# Side-chain replacements in a nanobody against an Arm DNA-binding domain

The target is an Arm DNA-binding domain-containing protein from Pseudomonadota.

Target sequence: MPLTNVEIKSAQPREKEYVMSDGAGLVVLIKPGGAKLWRYRYSMNGKKQKLSLGSYPEISLAQARVRAADARAKLAQGISPVRLS

Starting nanobody, numbered sequentially rather than by an antibody scheme: QVQLQESGGGLVQAGGSLRLSCAASGSIFRILEAGWYRQAPGKQRELVAAISDGGRTRYANSVKGRFTISRDNAANTVYLQMNSLKPEDTAVYYCNVVVERRPYITQDYWGQGTQVTVSS

Predicted structure:
Amino acid sequence: MPLTNVEIKSAQPREKEYVMSDGAGLVVLIKPGGAKLWRYRYSMNGKKQKLSLGSYPEISLAQARVRAADARAKLAQGISPVRLS
Amino acid sequence: QVQLQESGGGLVQAGGSLRLSCAASGSIFRILEAGWYRQAPGKQRELVAAISDGGRTRYANSVKGRFTISRDNAANTVYLQMNSLKPEDTAVYYCNVVVERRPYITQDYWGQGTQVTVSS
């Protein structure tokens, strides 16, 4: 099931970080200190990779989906997604 | 680009104290969160302490009452005060800092680690 804004807004930090999945590789990572980080998870050359897409709520769910879709489109072309640095 | 410099580790006798520092430099608008993690040989990395943007803290049960995490936002530095150290606290300690490099550009970074060795 795709995420909702309510689920993300109400997510509480735990002792261990955890992810909530939106589908198609997009997750939000809930850090123990309460930060909520957008990541796009993918595989390239047989290795699992993670692309940082910003933080909630500064980057909305809709914006994170757009960023994940851009990364996914590059992968479909055989191009490595651009990493935020 | 962001770089983290950890310091303050070393060898200490049981019952002693150490203060770890993690200084972040580079393109930093603000630090959203920071944490200290540790890894002993043959074990998985575990959370020791975390501190939020607003200063709220969280500690592993094994260190509550002995360790204190704090931050100096003006210096972009995170500290771990470790008191009443025990041999089981021996590990490499890593800082992890969630950095907003500029508005809407956010990433977390890991330090290279600092060794803490507590002798009996």
């Amino acid at each position: 099931m795709p995420l909702t804004n309510v689920e993300i807004k109400s997510a509480q930090p735990r002792e261990k970080e955890y992810v909530m999945s939106d589908g198609a590789g997009l997750v939000v990572l809930i850090k123990p200190g309460g930060a909520k980080l957008w990541r796009y998870r993918y595989s390239m050359n047989g290795k699992k990779q993670k692309l940082s897409l910003g933080s909630y709520p500064e980057i909305s769910l809709a914006q994170a989906r757009v960023r994940a879709a851009d990364a996914r489109a590059k992968l479909a072309q055989g191009i490595s997604p651009v990493r935020l640095s | 680009q962001v770089q983290l410099q950890e310091s303050g580790g070393g060898l200490v006798q049981a019952g002693g104290s150490l203060r770890l520092s993690c200084a972040a430099s580079g393109s930093i608008f603000r630090i959203l969160e920071a944490g200290w993690y540790r890894q002993a040989p043959g074990k998985q990395r575990e959370l020791v302490a975390a501190i939020s943007d607003g200063g709220r803290t969280r500690y592993a049960n094994s260190v509550k009452g002995r360790f204190t995490i704090s931050r100096d936002n003006a210096a972009n530095t995170v500290y771990l005060q470790m008191n009443s150290l025990k041999p089981e606290d021996t590990a490499v300690y890593y800082c992890n800092v969630v950095v907003e490099r500029r508005p809407y550009i956010t990433q977390d970074y890991w330090g290279q680690g600092t060794q803490v060795t507590v002798s009996s």

All structures and binding outcomes here are computed predictions, not experimental measurements.

## Trial 1

The variant p.Leu32Ala + p.Arg58Glu + p.Tyr104His + p.Thr106Gln comes out far behind the starting design in the prediction. In the starting binder, CDR1 Leu32 grazes target Ser55, and CDR2 Arg58 hydrogen-bonds to the backbone of target Pro13 and Pro32. In CDR3, Tyr104 rests on target Glu58 and Ile59, and Thr106 on target Gly54 and Ser55. The variant has no reliable binding pose, and no single replacement can be blamed. The starting sequence remains the working design.

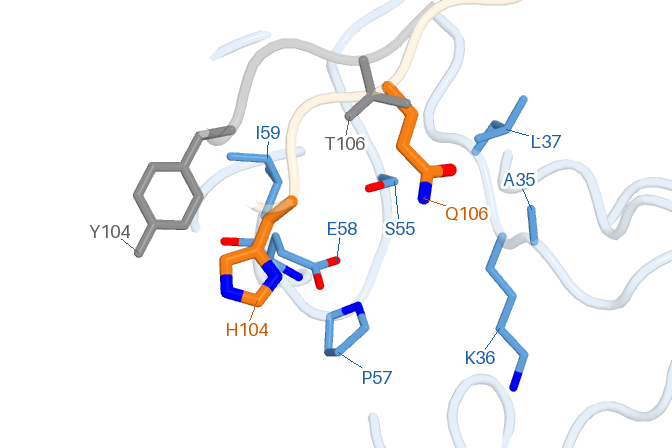
Binder p.Tyr104His + p.Thr106Gln, overlaid on the earlier pose near target Leu37, Ser55, Glu58 and Ile59, with old side chains gray, new ones orange and target residues blue. Only one of the repeated predictions is pictured each time, with dashes for its possible hydrogen bonds; the text counts only contacts that most of the models share.

## Trial 2

With p.Arg58Lys in CDR2, the binder scores about level with the working design, which is retained. Lysine keeps contact with target Arg14 and reaches target Glu15, but gives up arginine's backbone hydrogen bonds. Binder Arg101 also loses its bond to target Ser85. These bonds appear dispensable or compensated.

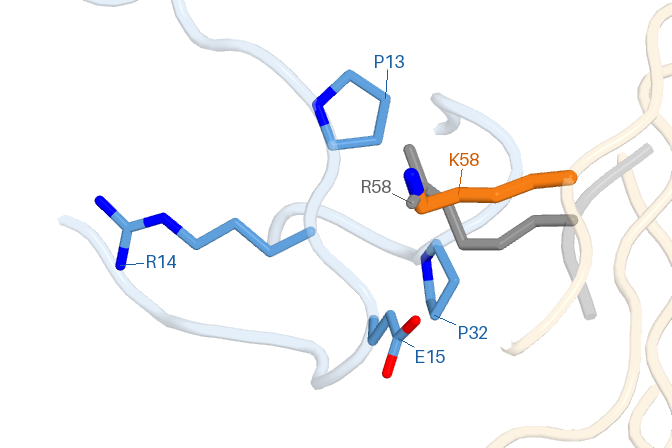
Binder p.Arg58Lys beside target Pro13, Arg14, Glu15 and Pro32.

## Trial 3

The combination p.Arg30Phe + p.Leu32Phe + p.Arg58Gly + p.Tyr104Phe is far inferior by the score and is dropped. It removes the salt bridge from CDR1 Arg30 to target Glu58, enlarges neighboring residue 32, deletes the CDR2 side chain that bonds to the target backbone, and takes the hydroxyl off CDR3 Tyr104. No dependable complex emerges. The loss of polar groups is a plausible cause, although their effects cannot be separated.

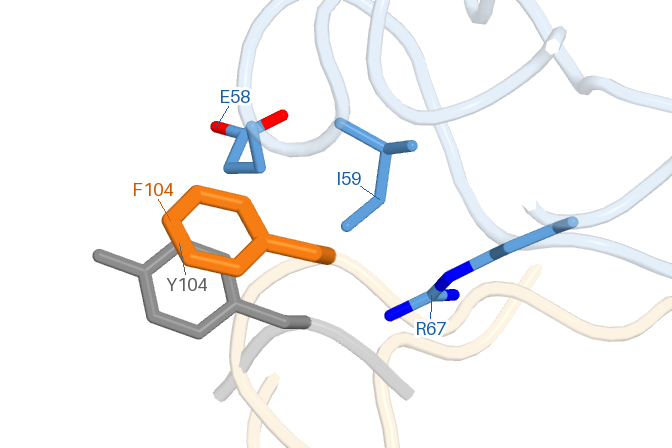
Binder p.Tyr104Phe, overlaid on the earlier pose near target Glu58, Ile59 and Arg67.

## Trial 4

The set p.Glu33Tyr + p.Arg58Glu + p.Arg101Thr + p.Tyr109Thr scores far below the working design and is not kept. CDR1 Glu33 normally hydrogen-bonds to the backbone of target Gly33, Gly34 and Ala35, where a tyrosine ring might fit poorly. The set also reverses the charge at binder position 58 and removes CDR3 Arg101, which touches target Ser85; CDR3 Tyr109 has no consistent partner. The variant's placement is too uncertain to reveal which change matters.

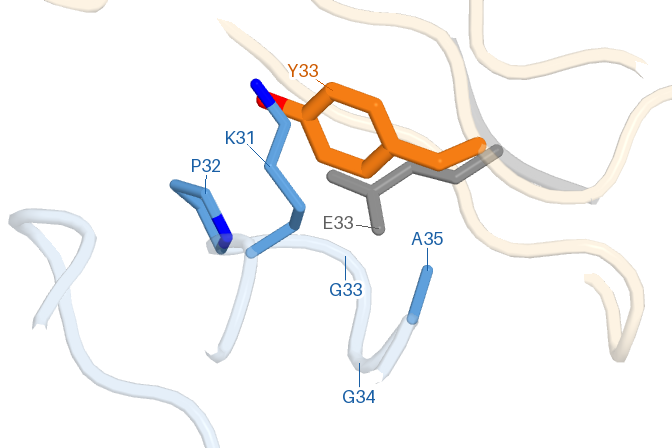
Binder p.Glu33Tyr, overlaid on the earlier pose at target Lys31 through Ala35.

## Trial 5

On its own, p.Glu33Gln in CDR1 is expected to reduce affinity greatly. Glutamine has nearly the shape of glutamate, yet the binder no longer finds a credible pose. A carboxylate can accept hydrogen bonds from backbone NH groups through both oxygens, whereas an amide trades one oxygen for a donor and carries no charge. The target's Gly33 to Ala35 turn, beside its positive Lys31, therefore seems to need an acid. Binder Glu33 stays.

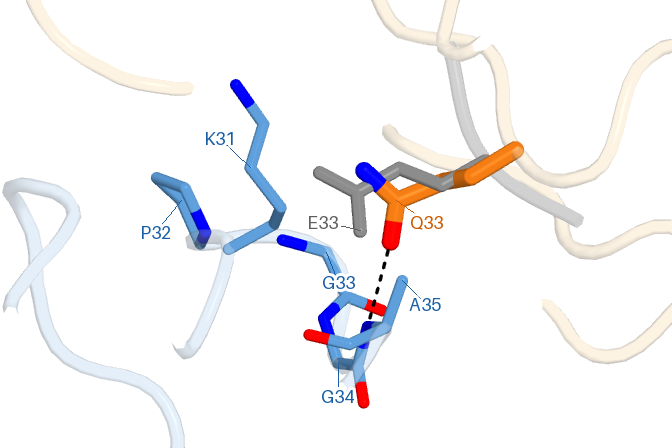
Binder p.Glu33Gln at target Lys31, Pro32, Gly33, Gly34 and Ala35.

## Trial 6

The CDR3 replacement p.Thr106Asp comes out ahead in the prediction and enters the working design. Threonine lay against target Gly54 and Ser55, while aspartate forms a salt bridge with Arg39 on a target strand. In the process, binder Asp108 gives up its own bridge to target Arg39, and binder Arg58 and Arg101 lose their bonds to target Pro13 and Ser85, respectively. Position 106 may simply be the better place from which to pair with this arginine.

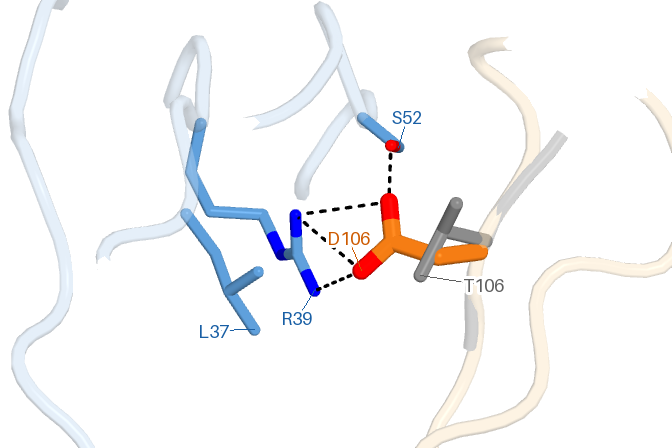
Binder p.Thr106Asp near target Leu37, Arg39 and Ser52, with the old binder overlaid on the new pose.

## Trial 7

Together, p.Leu32Tyr + p.Glu33Asp + p.Ser52Asn + p.Arg58Asn score above the working design, and all four are carried forward. In CDR1, leucine only brushed target Leu37, whereas tyrosine lies against target Leu37 and Ser55 and hydrogen-bonds to the serine. Binder Asp33 preserves the carboxylate and its backbone bonds on a shorter side chain.

In CDR2, Asn52 skims target Gly33, as serine did. Binder Asn58 bonds to the backbone of target Arg14 and Pro32, where arginine had been left merely resting on Arg14. Framework-adjacent Asn96 of the binder loses its bond to target Lys31. The added packing and backbone bonds could each help, but the gain belongs to the group.

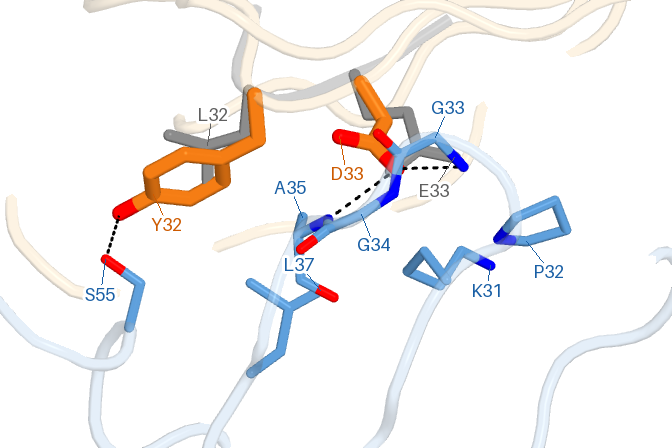
Binder p.Glu33Asp + p.Leu32Tyr against target Lys31 through Ala35, Leu37 and Ser55.

## Trial 8

The variant p.Asp33Leu + p.Asn58Val + p.Asp106Trp + p.Asp108Glu falls far behind in the prediction and is discarded. Hydrophobic side chains take over from the backbone-binding groups of CDR1 and CDR2 and from the CDR3 partner of target Arg39. The acid at binder position 108, paired with target Lys31, is also lengthened. No convincing pose remains, plausibly because so much polar pairing disappears at once.

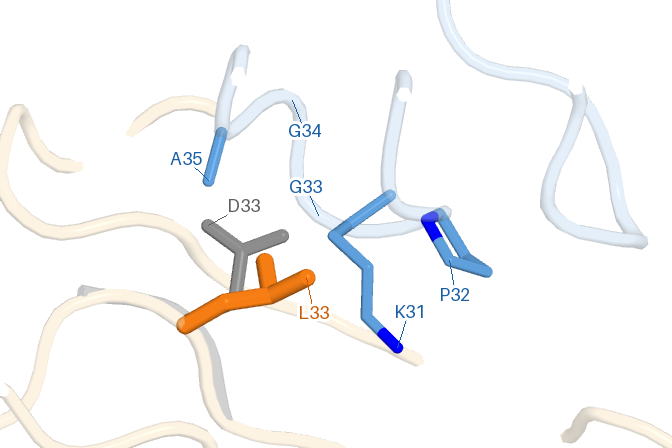
Binder p.Asp33Leu, overlaid on the earlier pose at target Lys31 through Ala35.

## Trial 9

Predicted affinity is essentially unchanged by p.Arg56Lys in CDR2. Arginine sits at the fringe of the interface, just reaching target Gly33, and lysine makes similarly faint contact with target Gln12 and Gly33. Elsewhere, binder Asp106 gains contact with target Leu37. Exchanging one long cation for another seems to matter little here, and Arg56 stays.

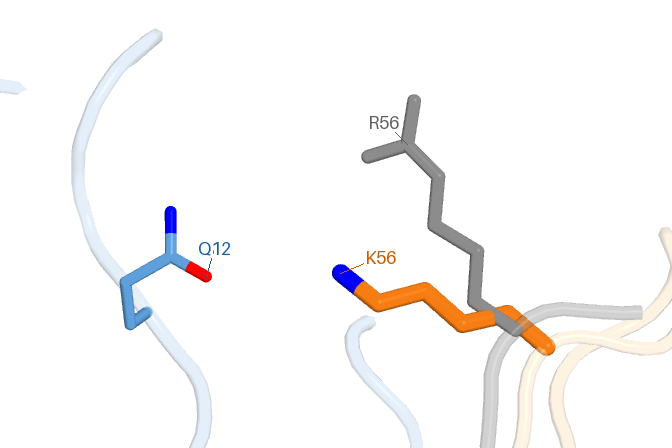
Binder p.Arg56Lys near target Gln12.

## Trial 10

By the score, p.Tyr32Phe + p.Ile51Leu + p.Tyr104His + p.Asp108Asn is far inferior, so the working design stands. CDR1 loses the hydroxyl that bonds to target Ser55, and CDR2 changes a residue that scarcely reaches target Gly33. In CDR3, a smaller ring replaces the tyrosine lying on target Gly54, Ile59 and Arg67, and a neutral amide replaces the acid paired with target Lys31. The variant cannot be placed with confidence, and any of these changes could contribute.

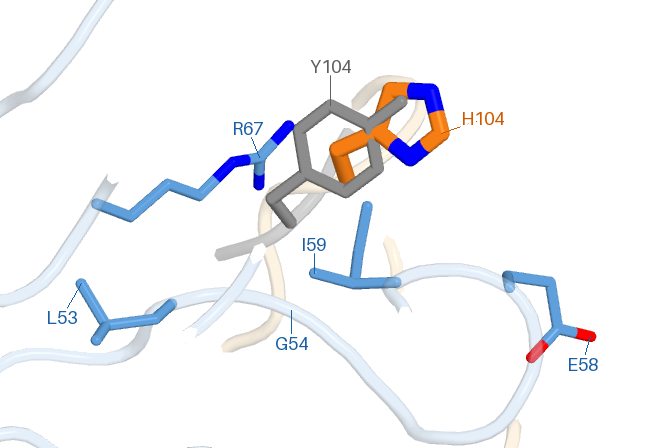
Binder p.Tyr104His near target Leu53, Gly54, Glu58, Ile59 and Arg67.

## Trial 11

A large drop in affinity is predicted for p.Asn58Pro in CDR2, and it is not adopted. Proline cannot reproduce asparagine's hydrogen bonds to the backbone of target Arg14 and Pro32, and no trustworthy pose is found. Because lysine was tolerated earlier without such bonds, their loss may not be the whole explanation. Proline also lacks a backbone NH and may distort the binder's own strand.

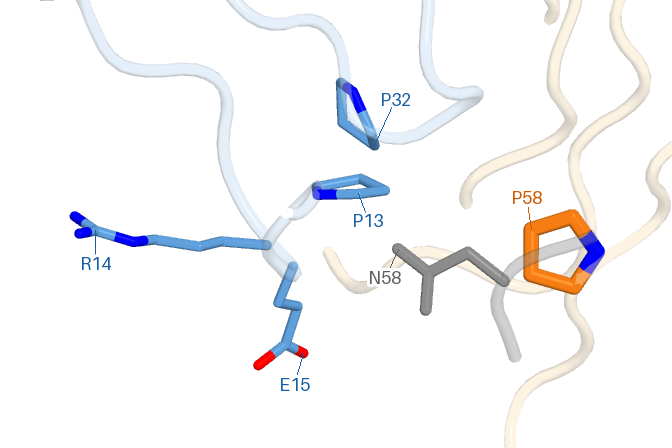
Binder p.Asn58Pro beside target Pro13, Arg14, Glu15 and Pro32.

## Trial 12

The CDR3 reversion p.Asp106Thr scores far below the working design. Threonine cannot form the salt bridge to target Arg39, and the binding pose becomes indeterminate. The starting binder did dock with threonine here, so the penalty appears to depend on the surrounding sequence. The design may now rely more heavily on this charge pair, and Asp106 is retained.

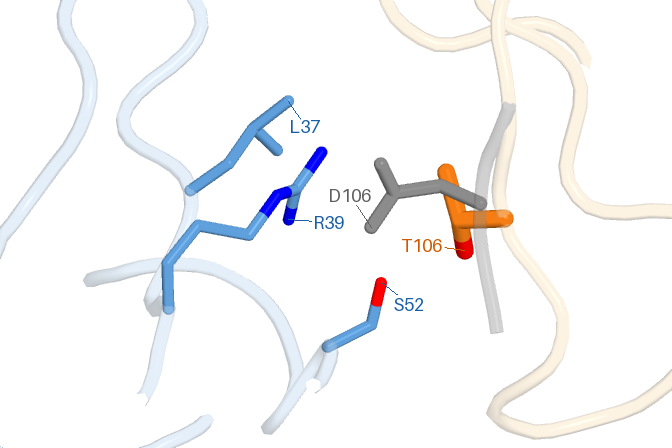
Binder p.Asp106Thr, overlaid on the earlier pose near target Leu37, Arg39 and Ser52.

## Trial 13

With p.Asp33Gln + p.Ala50Ser + p.Val98Tyr + p.Asp106Tyr, the binder comes out far behind in the prediction, and none of the four is kept. CDR2 Ala50, which touches target Pro32, gains a hydroxyl, and CDR3 Val98, which touches target Lys31, becomes much bulkier. The acids facing the target's glycine turn and Arg39 both disappear. Given trials 5 and 12, their removal could account for the lack of a reliable pose, so little is learned about positions 50 and 98.

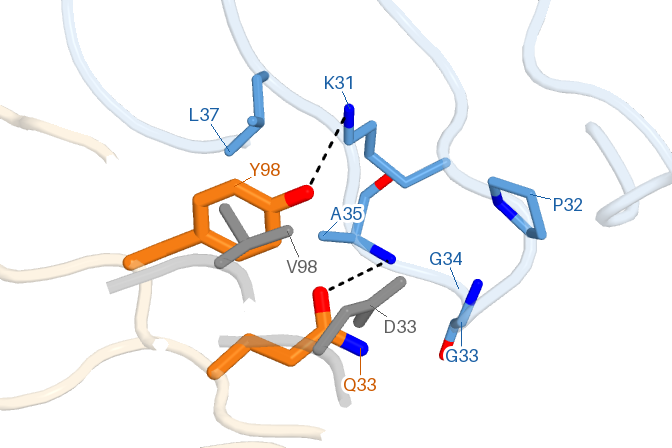
Binder p.Asp33Gln + p.Val98Tyr near target Lys31 through Ala35 and Leu37.

## Trial 14

The single replacement p.Val98His in CDR3 is expected to enhance affinity and joins the working design. Valine lay against target Lys31 alone. Histidine keeps that contact, extends to target Leu37 and hydrogen-bonds to target Arg39. A flat ring with polar nitrogens seems well suited to this mixture of aliphatic surface and charged groups. Other adjustments may contribute: binder Asn52 settles onto target Gly33 and Gly34, making a backbone-to-backbone bond with Gly33, and binder Glu100 is no longer close to the like-charged target Glu58.

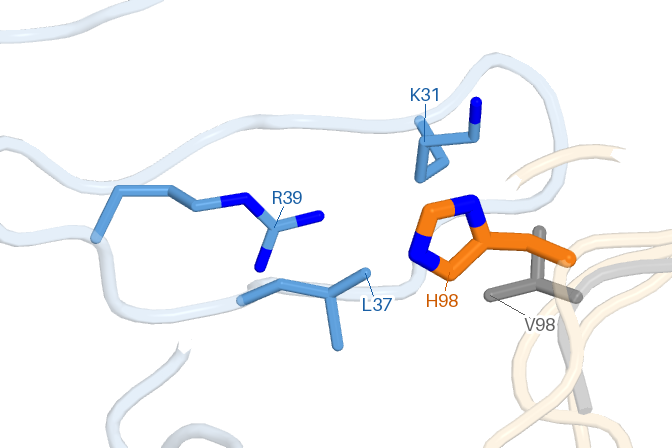
Binder p.Val98His against target Lys31, Leu37 and Arg39.

## Trial 15

Restoring arginine in CDR2 with p.Asn58Arg proves inferior by the score, so asparagine stays. Arginine rests on target Pro13 and Arg14 without asparagine's backbone bonds. Binder framework Leu47 also loses contact with target Pro32, and binder Asn52 loses its backbone bond to target Gly33. In this setting, the short amide probably lets CDR2 seat more closely than the long cation does.

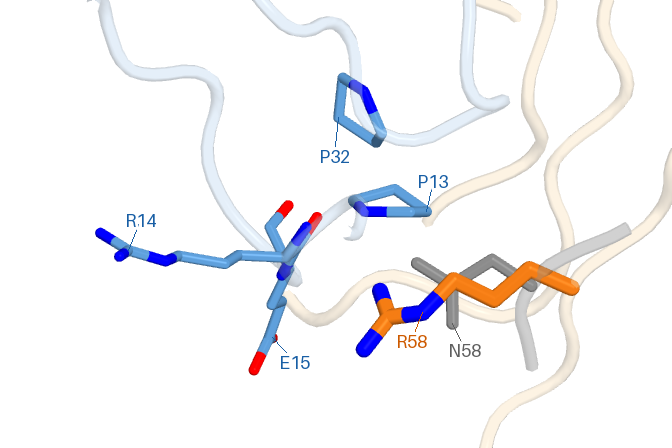
Binder p.Asn58Arg beside target Pro13, Arg14, Glu15 and Pro32.

## Trial 16

The prediction for p.Gln107Glu in CDR3 is about even with the working design, which keeps glutamine. Neither side chain makes lasting contact with the target. An extra negative charge apparently offers little without a partner, even right beside binder Asp106.

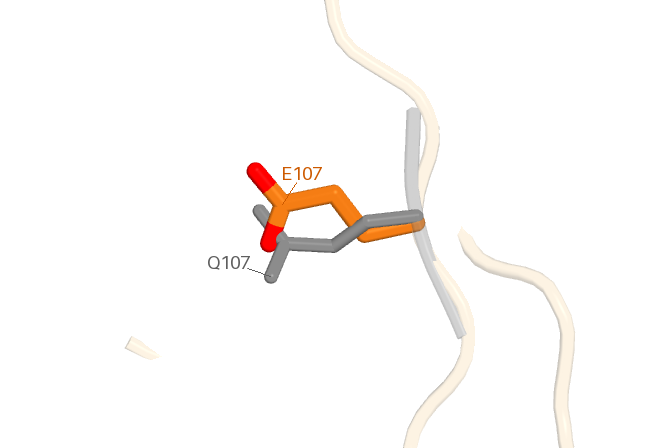
Binder p.Gln107Glu, with no target residue close enough to be drawn.

## Trial 17

The CDR2 replacement p.Arg56Ser leaves expected affinity much the same and is not carried forward. In the current pose, arginine hydrogen-bonds to target Gln12 and lies on target Pro13, but also approaches the positive target Lys36. Serine only grazes target Gly33, while binder Asn58 picks up contact with target Pro13. Lost contacts and relieved repulsion may roughly cancel.

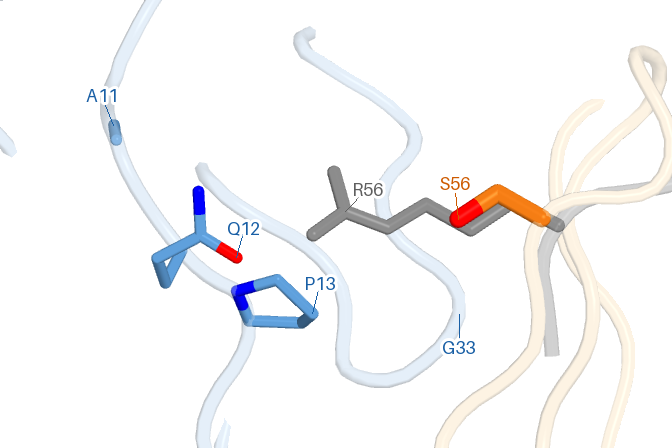
Binder p.Arg56Ser near target Ala11, Gln12, Pro13 and Gly33.

## Trial 18

The variant p.Glu100Asp scores on a par with the working design, and glutamate stays. Neither acid at this CDR3 position has a stable target contact. Nearby, binder Tyr104 trades target Leu53 and Arg67 for target Leu51 and a backbone bond to target Ser52, to which binder Asp106 also gains a backbone bond. The loop seems to have alternative arrangements of similar merit.

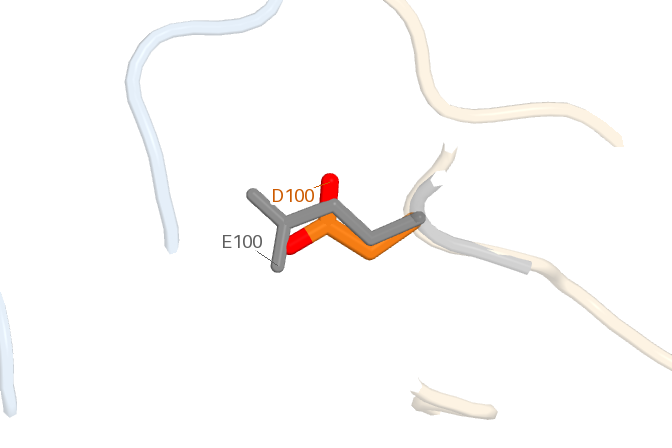
Binder p.Glu100Asp, with no target residue close enough to be drawn.

## The resulting design and what the target favors

The best design overall is the one reached in trial 14, carrying p.Leu32Tyr + p.Glu33Asp + p.Ser52Asn + p.Arg58Asn + p.Val98His + p.Thr106Asp. It scores far above the starting nanobody, and its interface is predicted with confidence.

Final sequence: QVQLQESGGGLVQAGGSLRLSCAASGSIFRIYDAGWYRQAPGKQRELVAAINDGGRTNYANSVKGRFTISRDNAANTVYLQMNSLKPEDTAVYYCNVHVERRPYIDQDYWGQGTQVTVSS

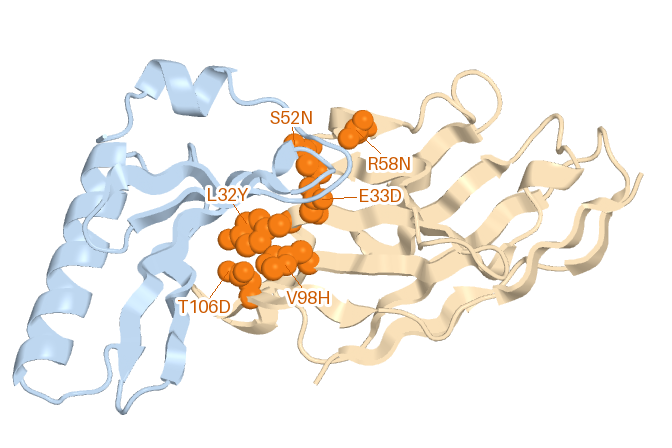
The whole final complex, with the target pale blue, the binder pale orange and side chains that differ from the start as orange spheres.

The predictions favor two well-placed acids above all. Binder position 33 needs a carboxylate against the backbone of target Gly33 to Ala35, and position 106 needs aspartate opposite target Arg39. Between them, histidine at binder position 98 covers target Lys31 and Leu37 and bonds to Arg39. At binder position 58, asparagine is preferred for its bonds to the backbone of target Arg14 and Pro32.

The modelled interface also rests on residues that were never varied alone. Binder Tyr32 covers target Leu37 and Ser55, Tyr104 reaches the target's helical Arg67, and Asn52 lies along the glycine turn. Binder Leu47 and Ala50 meet target Pro32, while binder Arg30 and Asp108 pair with target Glu58 and Lys31, respectively. Binder positions 56, 100 and 107 tolerate the replacements tried.

The predictions argue against neutralizing the acid at binder position 33 or 106, placing proline or restoring arginine at position 58, and removing several polar contacts at once. They favor compact polar side chains matched to the target's exposed backbone and basic residues, with rings covering the adjacent surface.